Target, the ATP synthase epsilon chain from a Myxococcales bacterium: MKMHLEVVTPEGSKVSTQVADLIAPGAVGELGILPSHIPVLTVLDIGKLSYQSIDSSEEQHLAVAGGFLEVDNDRLIVITESAEFAAEIDVERAEQARQSSEEELKTLESGSTQFDRRARSLKRAEVRLAVAKHAG

Starting binder, a 119-residue nanobody (VHH): QVKLEESGGGLVQAGRSLRLSCAASEHLDSSMAVGWFRQAPGKERESVAVIIIILDYKSYADSVKGRFTISRDNAKKTLYLQMNSLKPEDTAVYYCAAHSAYSAEFDSWGQGTQVTVSS

Backbone model:
């Protein structure tokens, strides 16, 4: 009972491995993918991607910056601008980004493009901080 | 929000080809994804072909793989669907759609163009 997971960014393939499951940050909530899932292409939010590798006893966690998930014949492809393992996350920089984004949002007009862009930056920083906790 | 307008639909004989076009009000690479969907009478709208912009990754429904090709021309702000070896089962209203970074779903839709494939 396995699937093949590939996580791809503009920088290349980040993950290519066999997994027992995938939990992905769907646009309207978490999505759990198990073997024999029907074909789907769906939008991912900024959030945590988690999977259990067949080859490891530890669940793996990545911060992803939105994107898409395609599922077909037990093949999973995640396409995202950015994917970071918990251990790769620079906590100090993520905390600085969180604080800076919060301060900038106070001065930006709600509904403006600049507000929306900074709100996404805040959400990304918060997700990175949450994912980084798994590195422990 | 991008505005989308489809063209190129019509009545076509099974086994023949048709090319759909979608004119966009903005360059296509300002979206996270662009694509074609279709809806037959009494059925739910389904994905046909989608380009995920950041990697130019093309996803096709199983029912159209090998027969349909999605492509885009950023300079002309146009998305295309080349439909070869058409079958009566391909009869539907075809919609062009775009997904912005701020939405949970594809959030910009054209009005649709009818494709009818006769035996």
């Amino acid at each position: 009972m396995k699937m093949h997971l590939e996580v791809v960014t503009p920088e290349g393939s980040k993950v290519s491995t066999q997994v027992a499951d995938l939990i992905a940050p769907g646009a309207v909530g978490e999505l759990g993918i198990l073997p024999s899932h029907i074909p789907v292409l769906t939008v991912l939010d900024i959030g945590k991607l988690s999977y259990q590798s067949i080859d490891s006893s530890e669940e793996q966690h990545l911060a992803v910056a939105g994107g898409f998930l395609e599922v077909d014949n037990d093949r999973l492809i995640v396409i995202t601008e950015s994917a970071e393992f918990a251990a790769e996350i620079d906590v100090e920089r993520a905390e600085q980004a969180r604080q800076s984004s919060e301060e900038e949002l106070k001065t930006l007009e709600s509904g403006s493009t600049q507000f929306d862009r900074r709100a996404r930056s805040l959400k990304r920083a918060e997700v990175r901080l949450a994912v980084a906790k798994h590195a422990g | 929000q991008v505005k989308l307008e489809e063209s190129g639909g019509g009545l076509v004989q099974a086994g023949r080809s048709l090319r759909l076009s979608c004119a966009a009000s903005e360059h296509l690479d300002s979206s996270m994804a662009v694509g074609w969907f279709r809806q037959a009478p009494g059925k739910e709208r389904e994905s046909v072909a989608v380009i995920i912009i950041i990697l130019d990754y093309k996803s096709y429904a199983d029912s159209v793989k090998g027969r349909f090709t999605i492509s885009r021309d950023n300079a002309k702000k146009t998305l295309y669907l080349q439909m070869n070896s058409l079958k009566p089962e391909d009869t539907a209203v075809y919609y062009c759609a775009a997904h912005s970074a701020y939405s949970a779903e594809f959030d910009s839709w054209g009005q649709g163009t009818q494709v009818t494939v006769s035996s």

The site was a largely hydrophobic stretch of target strands, including Leu41, Val43, Phe68 and Ile79. Around it lay loops, the acidic Glu70 and Asp72, and a helix bearing Arg117 and Arg120. The binder met it mainly through its CDR1, CDR2 and CDR3 loops.

All structures and outcomes were computational predictions, untested by experiment. Residues were numbered sequentially along each chain, not by an antibody scheme. Each design carried substitutions in the binder and was compared with the parent, the best design up to that point.

## Design 1

Changing Leu55 to Thr in CDR2 and Tyr102 to Lys in CDR3 gave a predicted interface far worse than the parent's. Leu55 had nestled among target Val8, Thr9, Pro10 and Ile79, and Tyr102 had lain against target Asp116 and Arg120. No reliable pose emerged. Lost hydrophobic contact or a positive charge near Arg120 could have been responsible.

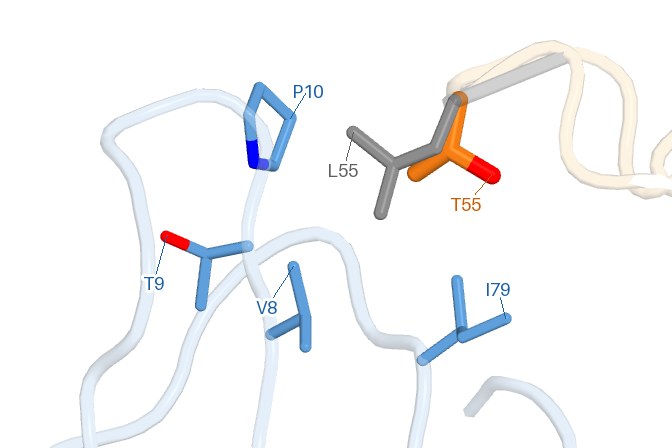
Leu55 to Thr, overlaid on the parent's pose near target Val8, Thr9, Pro10 and Ile79, with the old side chain gray, the new one orange and target residues blue. Throughout, dashed lines are the polar contacts of just the one model drawn; the discussion ignores those that don't recur across predictions.

## Design 2

For Ile52 to Val with Ile54 to Leu, both in CDR2, the predicted effect on binding was about neutral. Val52 still touched target Phe68 and Ile79, and Leu54 still touched Ile79, Thr80 and Glu81, although binder Met32 drew away from Phe68. Similar aliphatic side chains apparently served much the same purpose. The parent was retained.

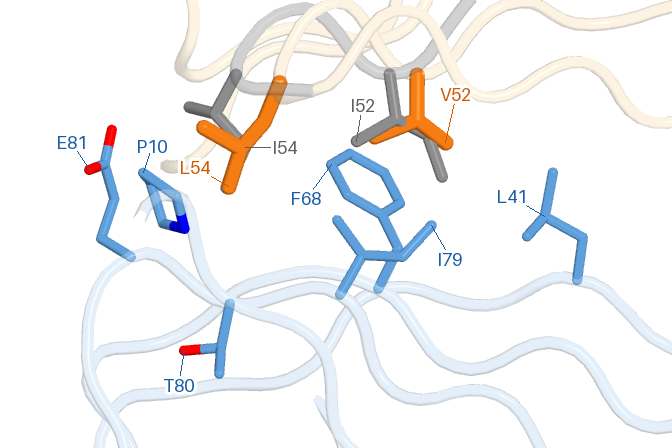
Ile52 to Val and Ile54 to Leu, with target Phe68, Ile79, Thr80 and Glu81.

## Design 3

Carrying Val50 to Arg and Ser59 to Lys in CDR2, the binder formed a far weaker predicted interaction than the parent. Val50 had rested on target Leu41, and Ser59 had hydrogen-bonded to target Glu70. The variant could not be placed with confidence. Lysine might have suited the acidic neighbor, but a long, charged arginine was plausibly a poor partner for Leu41.

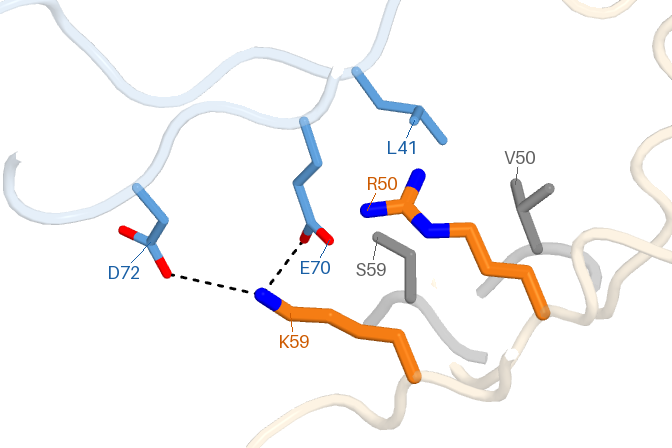
Val50 to Arg and Ser59 to Lys, with target Leu41, Glu70 and Asp72.

## Design 4

According to the prediction, His99 to Arg in CDR3 made the binder far worse at holding the target. His99 had contacted target Val43 and Phe68, whereas the variant had no dependable binding mode. In this parent, the longer, charged side chain was apparently not accommodated.

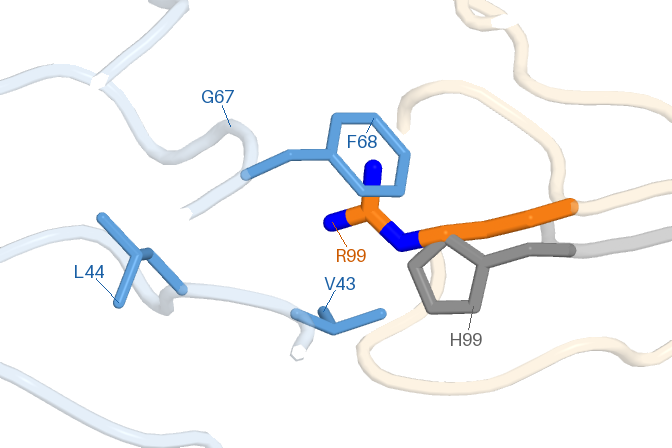
His99 to Arg, with target Val43, Leu44, Gly67 and Phe68.

## Design 5

Ile54 to Phe in CDR2, combined with His99 to Arg in CDR3, had a positive computed outcome for binding. Phe54 kept the contacts with target Ile79, Thr80 and Glu81 and also reached Pro10. Arg99 lay on target Val43 and Phe68 and hydrogen-bonded to the backbone of Leu44 and Gly67, despite the like charge of Arg120 nearby. Binder Ser59 and Ala104 gained contacts, while Tyr57 and Tyr102 lost some and the salt bridge from binder Lys65 to target Asp72 opened.

Because Arg99 alone had failed, the larger ring at position 54 may have stabilized a pose in which the arginine could find its backbone partners. Phe54 was not tested alone. This design became the parent.

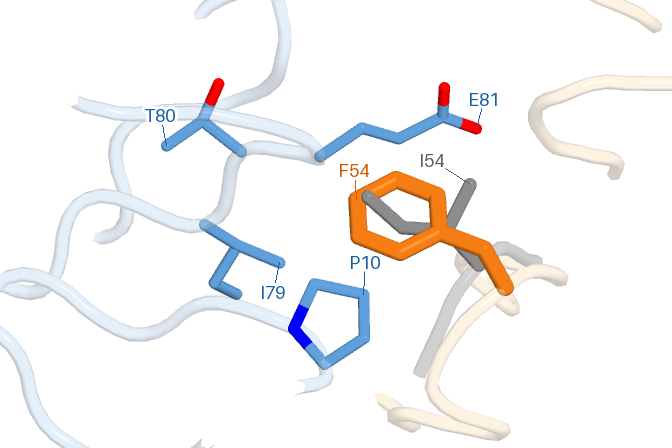
Ile54 to Phe, with target Pro10, Ile79, Thr80 and Glu81.

## Design 6

With Ala33 to Pro in CDR1 and Glu105 to Ile in CDR3, the modelled interface was much poorer than the parent's. Ala33 had sat against target Phe68, while Glu105 had only grazed target Ala27 and Val43. The pose became uncertain. Proline, which restricts the backbone and lacks an amide hydrogen, may have distorted CDR1, though Ile105 could also have contributed.

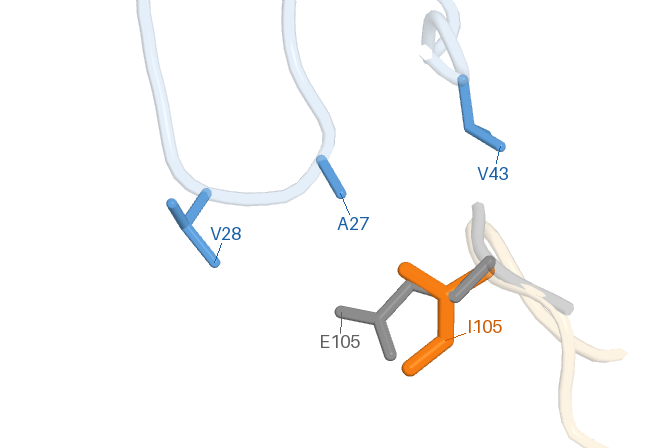
Glu105 to Ile, overlaid on the parent's pose near target Ala27, Val28 and Val43.

## Design 7

The prediction for Met32 to Leu in CDR1 was strongly unfavorable for binding. Met32 had leaned on target Phe68, and no convincing complex was obtained without it. Both side chains are hydrophobic, so shape may have mattered, with branched leucine less adaptable than slender methionine.

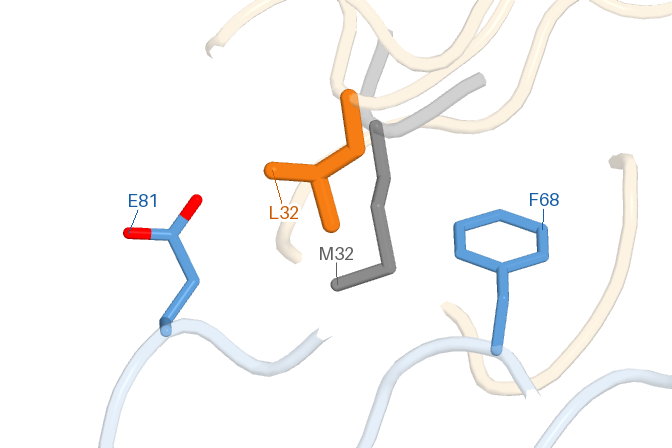
Met32 to Leu, with target Phe68 and Glu81.

## Design 8

With Phe106 to Ser in CDR3, the computed interaction was far weaker than the parent's. Phe106 had covered target Val43 and Phe68, and the variant did not settle into a clear pose. A small, polar serine probably left this hydrophobic patch unfilled.

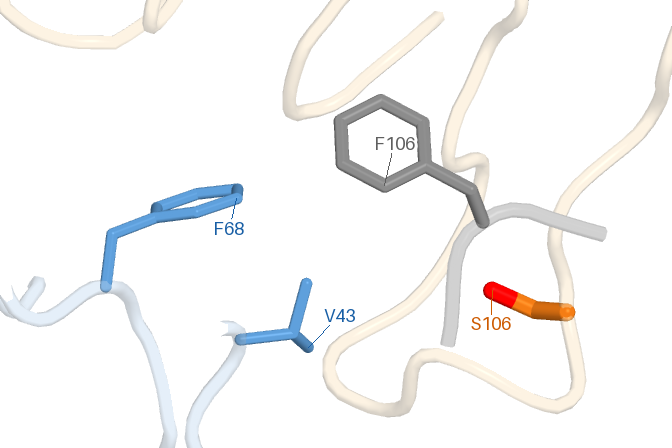
Phe106 to Ser, overlaid on the parent's pose near target Val43 and Phe68.

## Design 9

Tyr57 to Lys in CDR2, together with Ala104 to Ser in CDR3, left the binder much less able to hold the target in the model. Tyr57 had hydrogen-bonded to target Glu70 while lying against Ile79, and Ala104 had touched target Ala27 and Asp45. No trustworthy pose remained. Lysine could complement Glu70 but offered no ring for Ile79, a possible cause that could not be separated from the effect of Ser104.

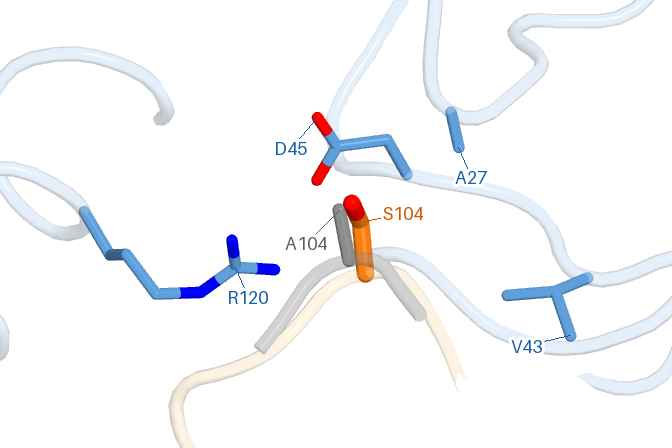
Ala104 to Ser, overlaid on the parent's pose near target Ala27, Val43, Asp45 and Arg120.

## Design 10

The computed outcome of Phe54 to Arg in CDR2 with Ser103 to Tyr in CDR3 was strongly negative for binding. Phe54 had spanned target Pro10, Ile79, Thr80 and Glu81, whereas Ser103 had merely brushed target Arg120. The complex was poorly determined. Any attraction between Arg54 and Glu81 may not have repaid the lost aromatic packing, or Tyr103 may have been too bulky.

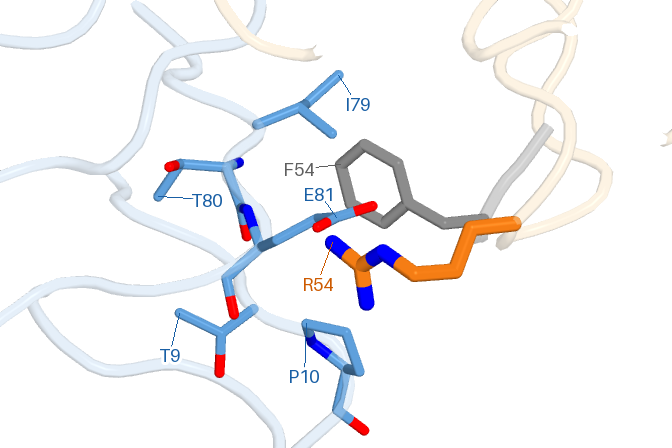
Phe54 to Arg, overlaid on the parent's pose near target Pro10, Ile79, Thr80 and Glu81.

## Design 11

Ala33 to Ser in CDR1 with Tyr57 to His in CDR2 yielded a far worse predicted interface than the parent's. Ala33 had adjoined target Phe68, and Tyr57 had bridged target Glu70 and Ile79, but the variant lacked a reliable pose. The shorter histidine may have failed to reach Glu70, and serine added polarity beside a hydrophobic ring.

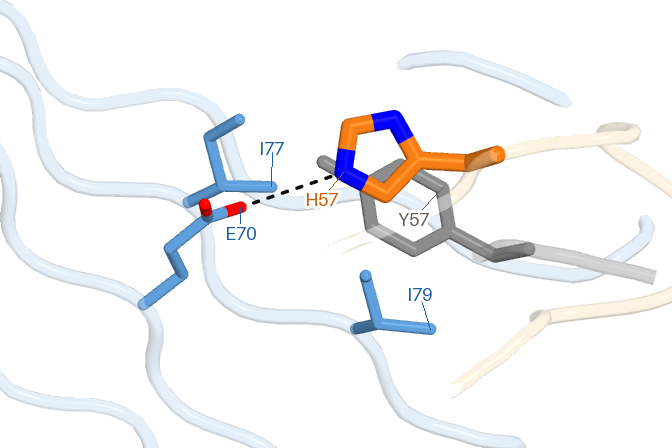
Tyr57 to His, with target Glu70, Ile77 and Ile79.

## Design 12

For Ser59 to Tyr in CDR2, the prediction for binding was favorable. Ser59 had touched target Leu41 and hydrogen-bonded to Glu70. Tyr59 gave up that bond but packed against Val40, Leu41 and Glu70 and hydrogen-bonded to the backbone of Pro39, which framework residue Asp62 of the binder now also touched. The ring probably filled space that serine had left open. This design became the parent.

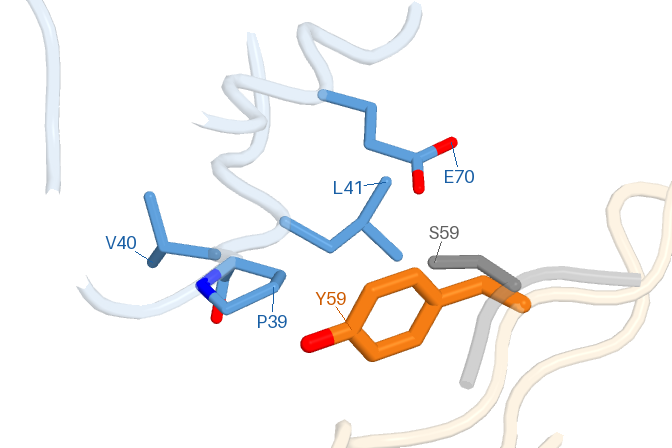
Ser59 to Tyr, with target Pro39, Val40, Leu41 and Glu70.

## Design 13

Bearing Phe54 to Met in CDR2 and Ser103 to Asp in CDR3, the binder was predicted to interact far more weakly than the parent. Met54 kept target Pro10, Ile79 and Thr80 but lost Glu81. Asp103 turned a glancing contact with target Arg120 into a salt bridge, and binder Lys65 paired with target Asp72. However, binder Leu55 left Thr9, and Tyr59 lost Val40 and its bond to Pro39. The added charge pairs apparently did not compensate for looser CDR2 packing.

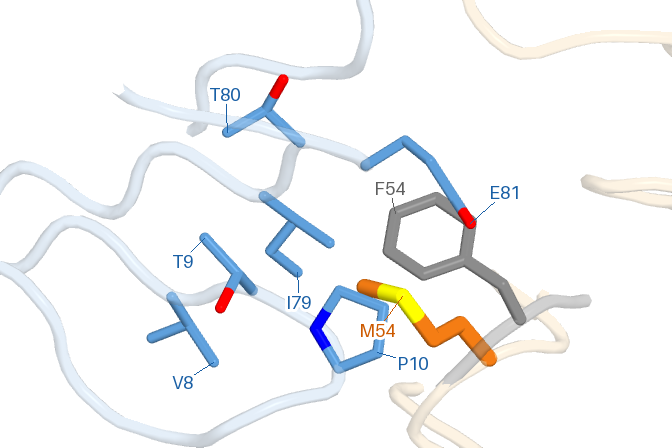
Phe54 to Met, with target Pro10, Ile79, Thr80 and Glu81.

## Design 14

In the model, Tyr57 to Arg in CDR2 greatly reduced the binder's hold on the target. Tyr57 had hydrogen-bonded to target Glu70 and rested on Ile79, and its replacement left no credible pose. This single substitution suggested that a charge complementary to Glu70 could not stand in for tyrosine's ring and hydroxyl, consistent with the Lys57 and His57 designs.

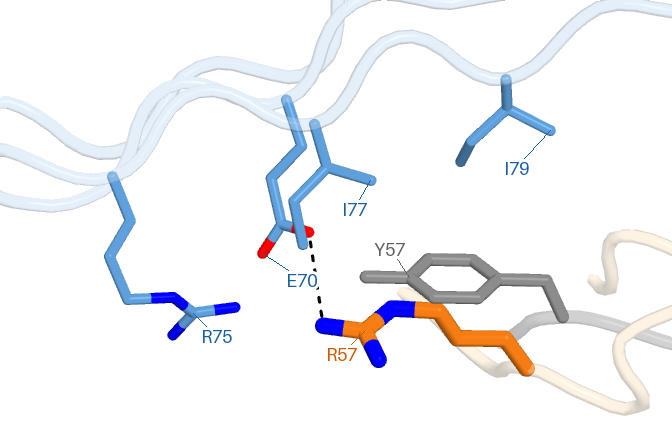
Tyr57 to Arg, with target Glu70, Arg75, Ile77 and Ile79.

## Design 15

Phe54 to Leu in CDR2 with Tyr102 to His in CDR3 produced a large computed loss in binding. Leu54 retained target Pro10, Thr80 and Glu81 but missed Ile79. Tyr102 had touched target Asp116 and Arg117, whereas His102 hydrogen-bonded to Arg120. Although the Lys65 salt bridge to target Asp72 returned, binder Met32 left Phe68 and Tyr59 lost Pro39 and Val40. Leucine had been tolerated in design 2, but there it replaced isoleucine, and here it may have fallen short of a larger ring.

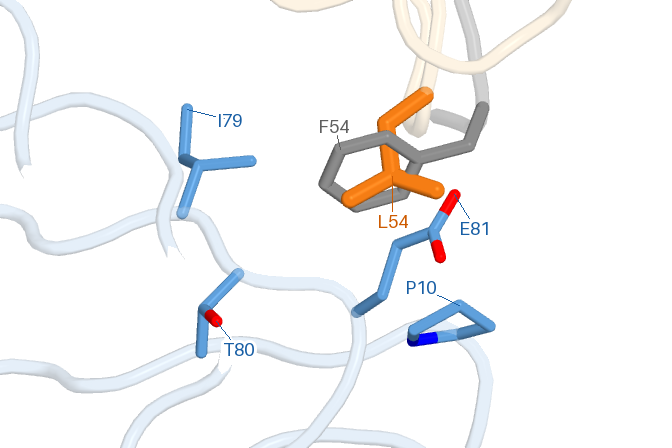
Phe54 to Leu, with target Pro10, Ile79, Thr80 and Glu81.

## Design 16

The interface predicted for Met32 to Phe in CDR1 was far inferior to the parent's. Phe32 kept target Phe68 and added Thr80 and Glu81, and binder Phe54 gained Thr9. In exchange, binder Leu55 lost Thr9, Tyr59 its bond to Pro39, and Arg99 its contact with Val43. The rigid ring may have displaced its neighbors, suggesting, as Leu32 had, a preference for a flexible, unbranched chain.

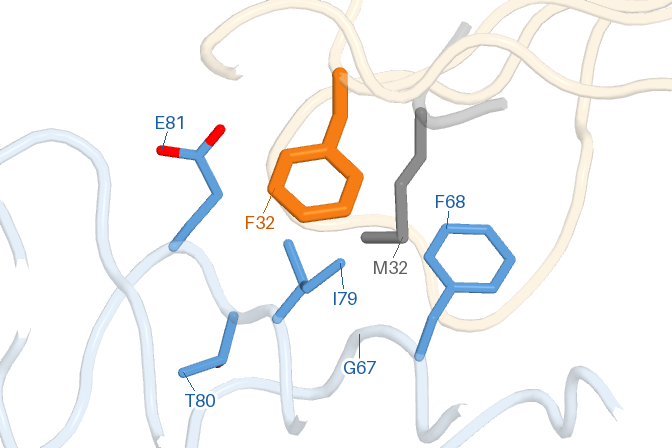
Met32 to Phe, with target Phe68, Ile79, Thr80 and Glu81.

## Design 17

For Ala33 to Gly in CDR1 with Ala101 to Lys in CDR3, the predicted effect on binding was favorable. Gly33 only skimmed target Phe68, against which alanine had packed, and Lys101, like Ala101, scarcely reached target Arg120. These contacts did not explain the gain, and neither substitution was tested alone. Both were kept.

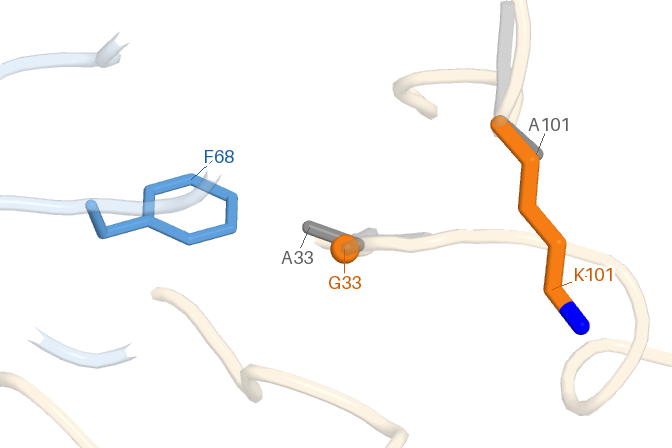
Ala33 to Gly and Ala101 to Lys, with target Phe68.

## What the predictions favored

Design 17 was the best overall, with a confidently modelled interface and far better predicted binding than the starting nanobody. It carried Ala33 to Gly, Ile54 to Phe, Ser59 to Tyr, His99 to Arg and Ala101 to Lys.

Final sequence: QVKLEESGGGLVQAGRSLRLSCAASEHLDSSMGVGWFRQAPGKERESVAVIIIFLDYKYYADSVKGRFTISRDNAKKTLYLQMNSLKPEDTAVYYCAARSKYSAEFDSWGQGTQVTVSS

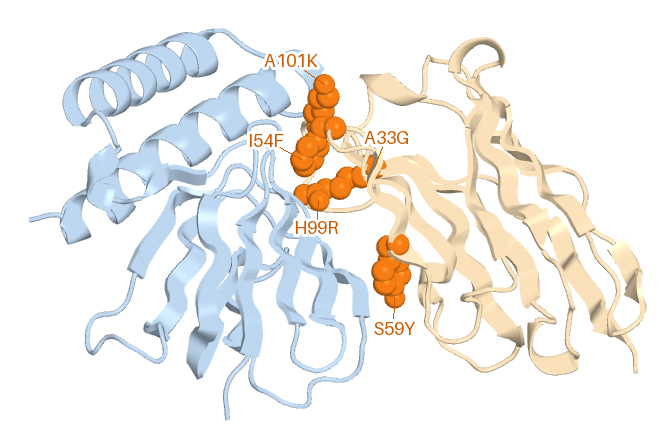
The final complex, with the target pale blue, the binder pale orange and side chains that differ from the start shown as orange spheres.

The predictions favored close hydrophobic coverage of the target's strands. Target Phe68 was enclosed by a flexible Met32, an aliphatic Ile52 and an aromatic Phe106, with little or no side chain at binder position 33. Phe54 and Leu55 covered target Ile79 and the stretch from Val8 to Pro10, while Val50 and Tyr59 covered Leu41. Tyr57 supplied both a ring for target Ile79 and a hydrogen bond to Glu70. Arg99 reached the target backbone at Leu44 and Gly67, but was favored only alongside Phe54. At the rim, Tyr102 engaged target Arg117 and Arg120.

Single substitutions argued against leucine or phenylalanine at binder position 32, arginine at 57 and serine at 106. Paired substitutions cautioned, less directly, against charge at 50 or 54, a smaller side chain replacing Phe54, threonine at 55, proline or serine at 33, and replacing Tyr102. Overall, the predictions favored preserving aromatic and aliphatic packing over trading it for salt bridges.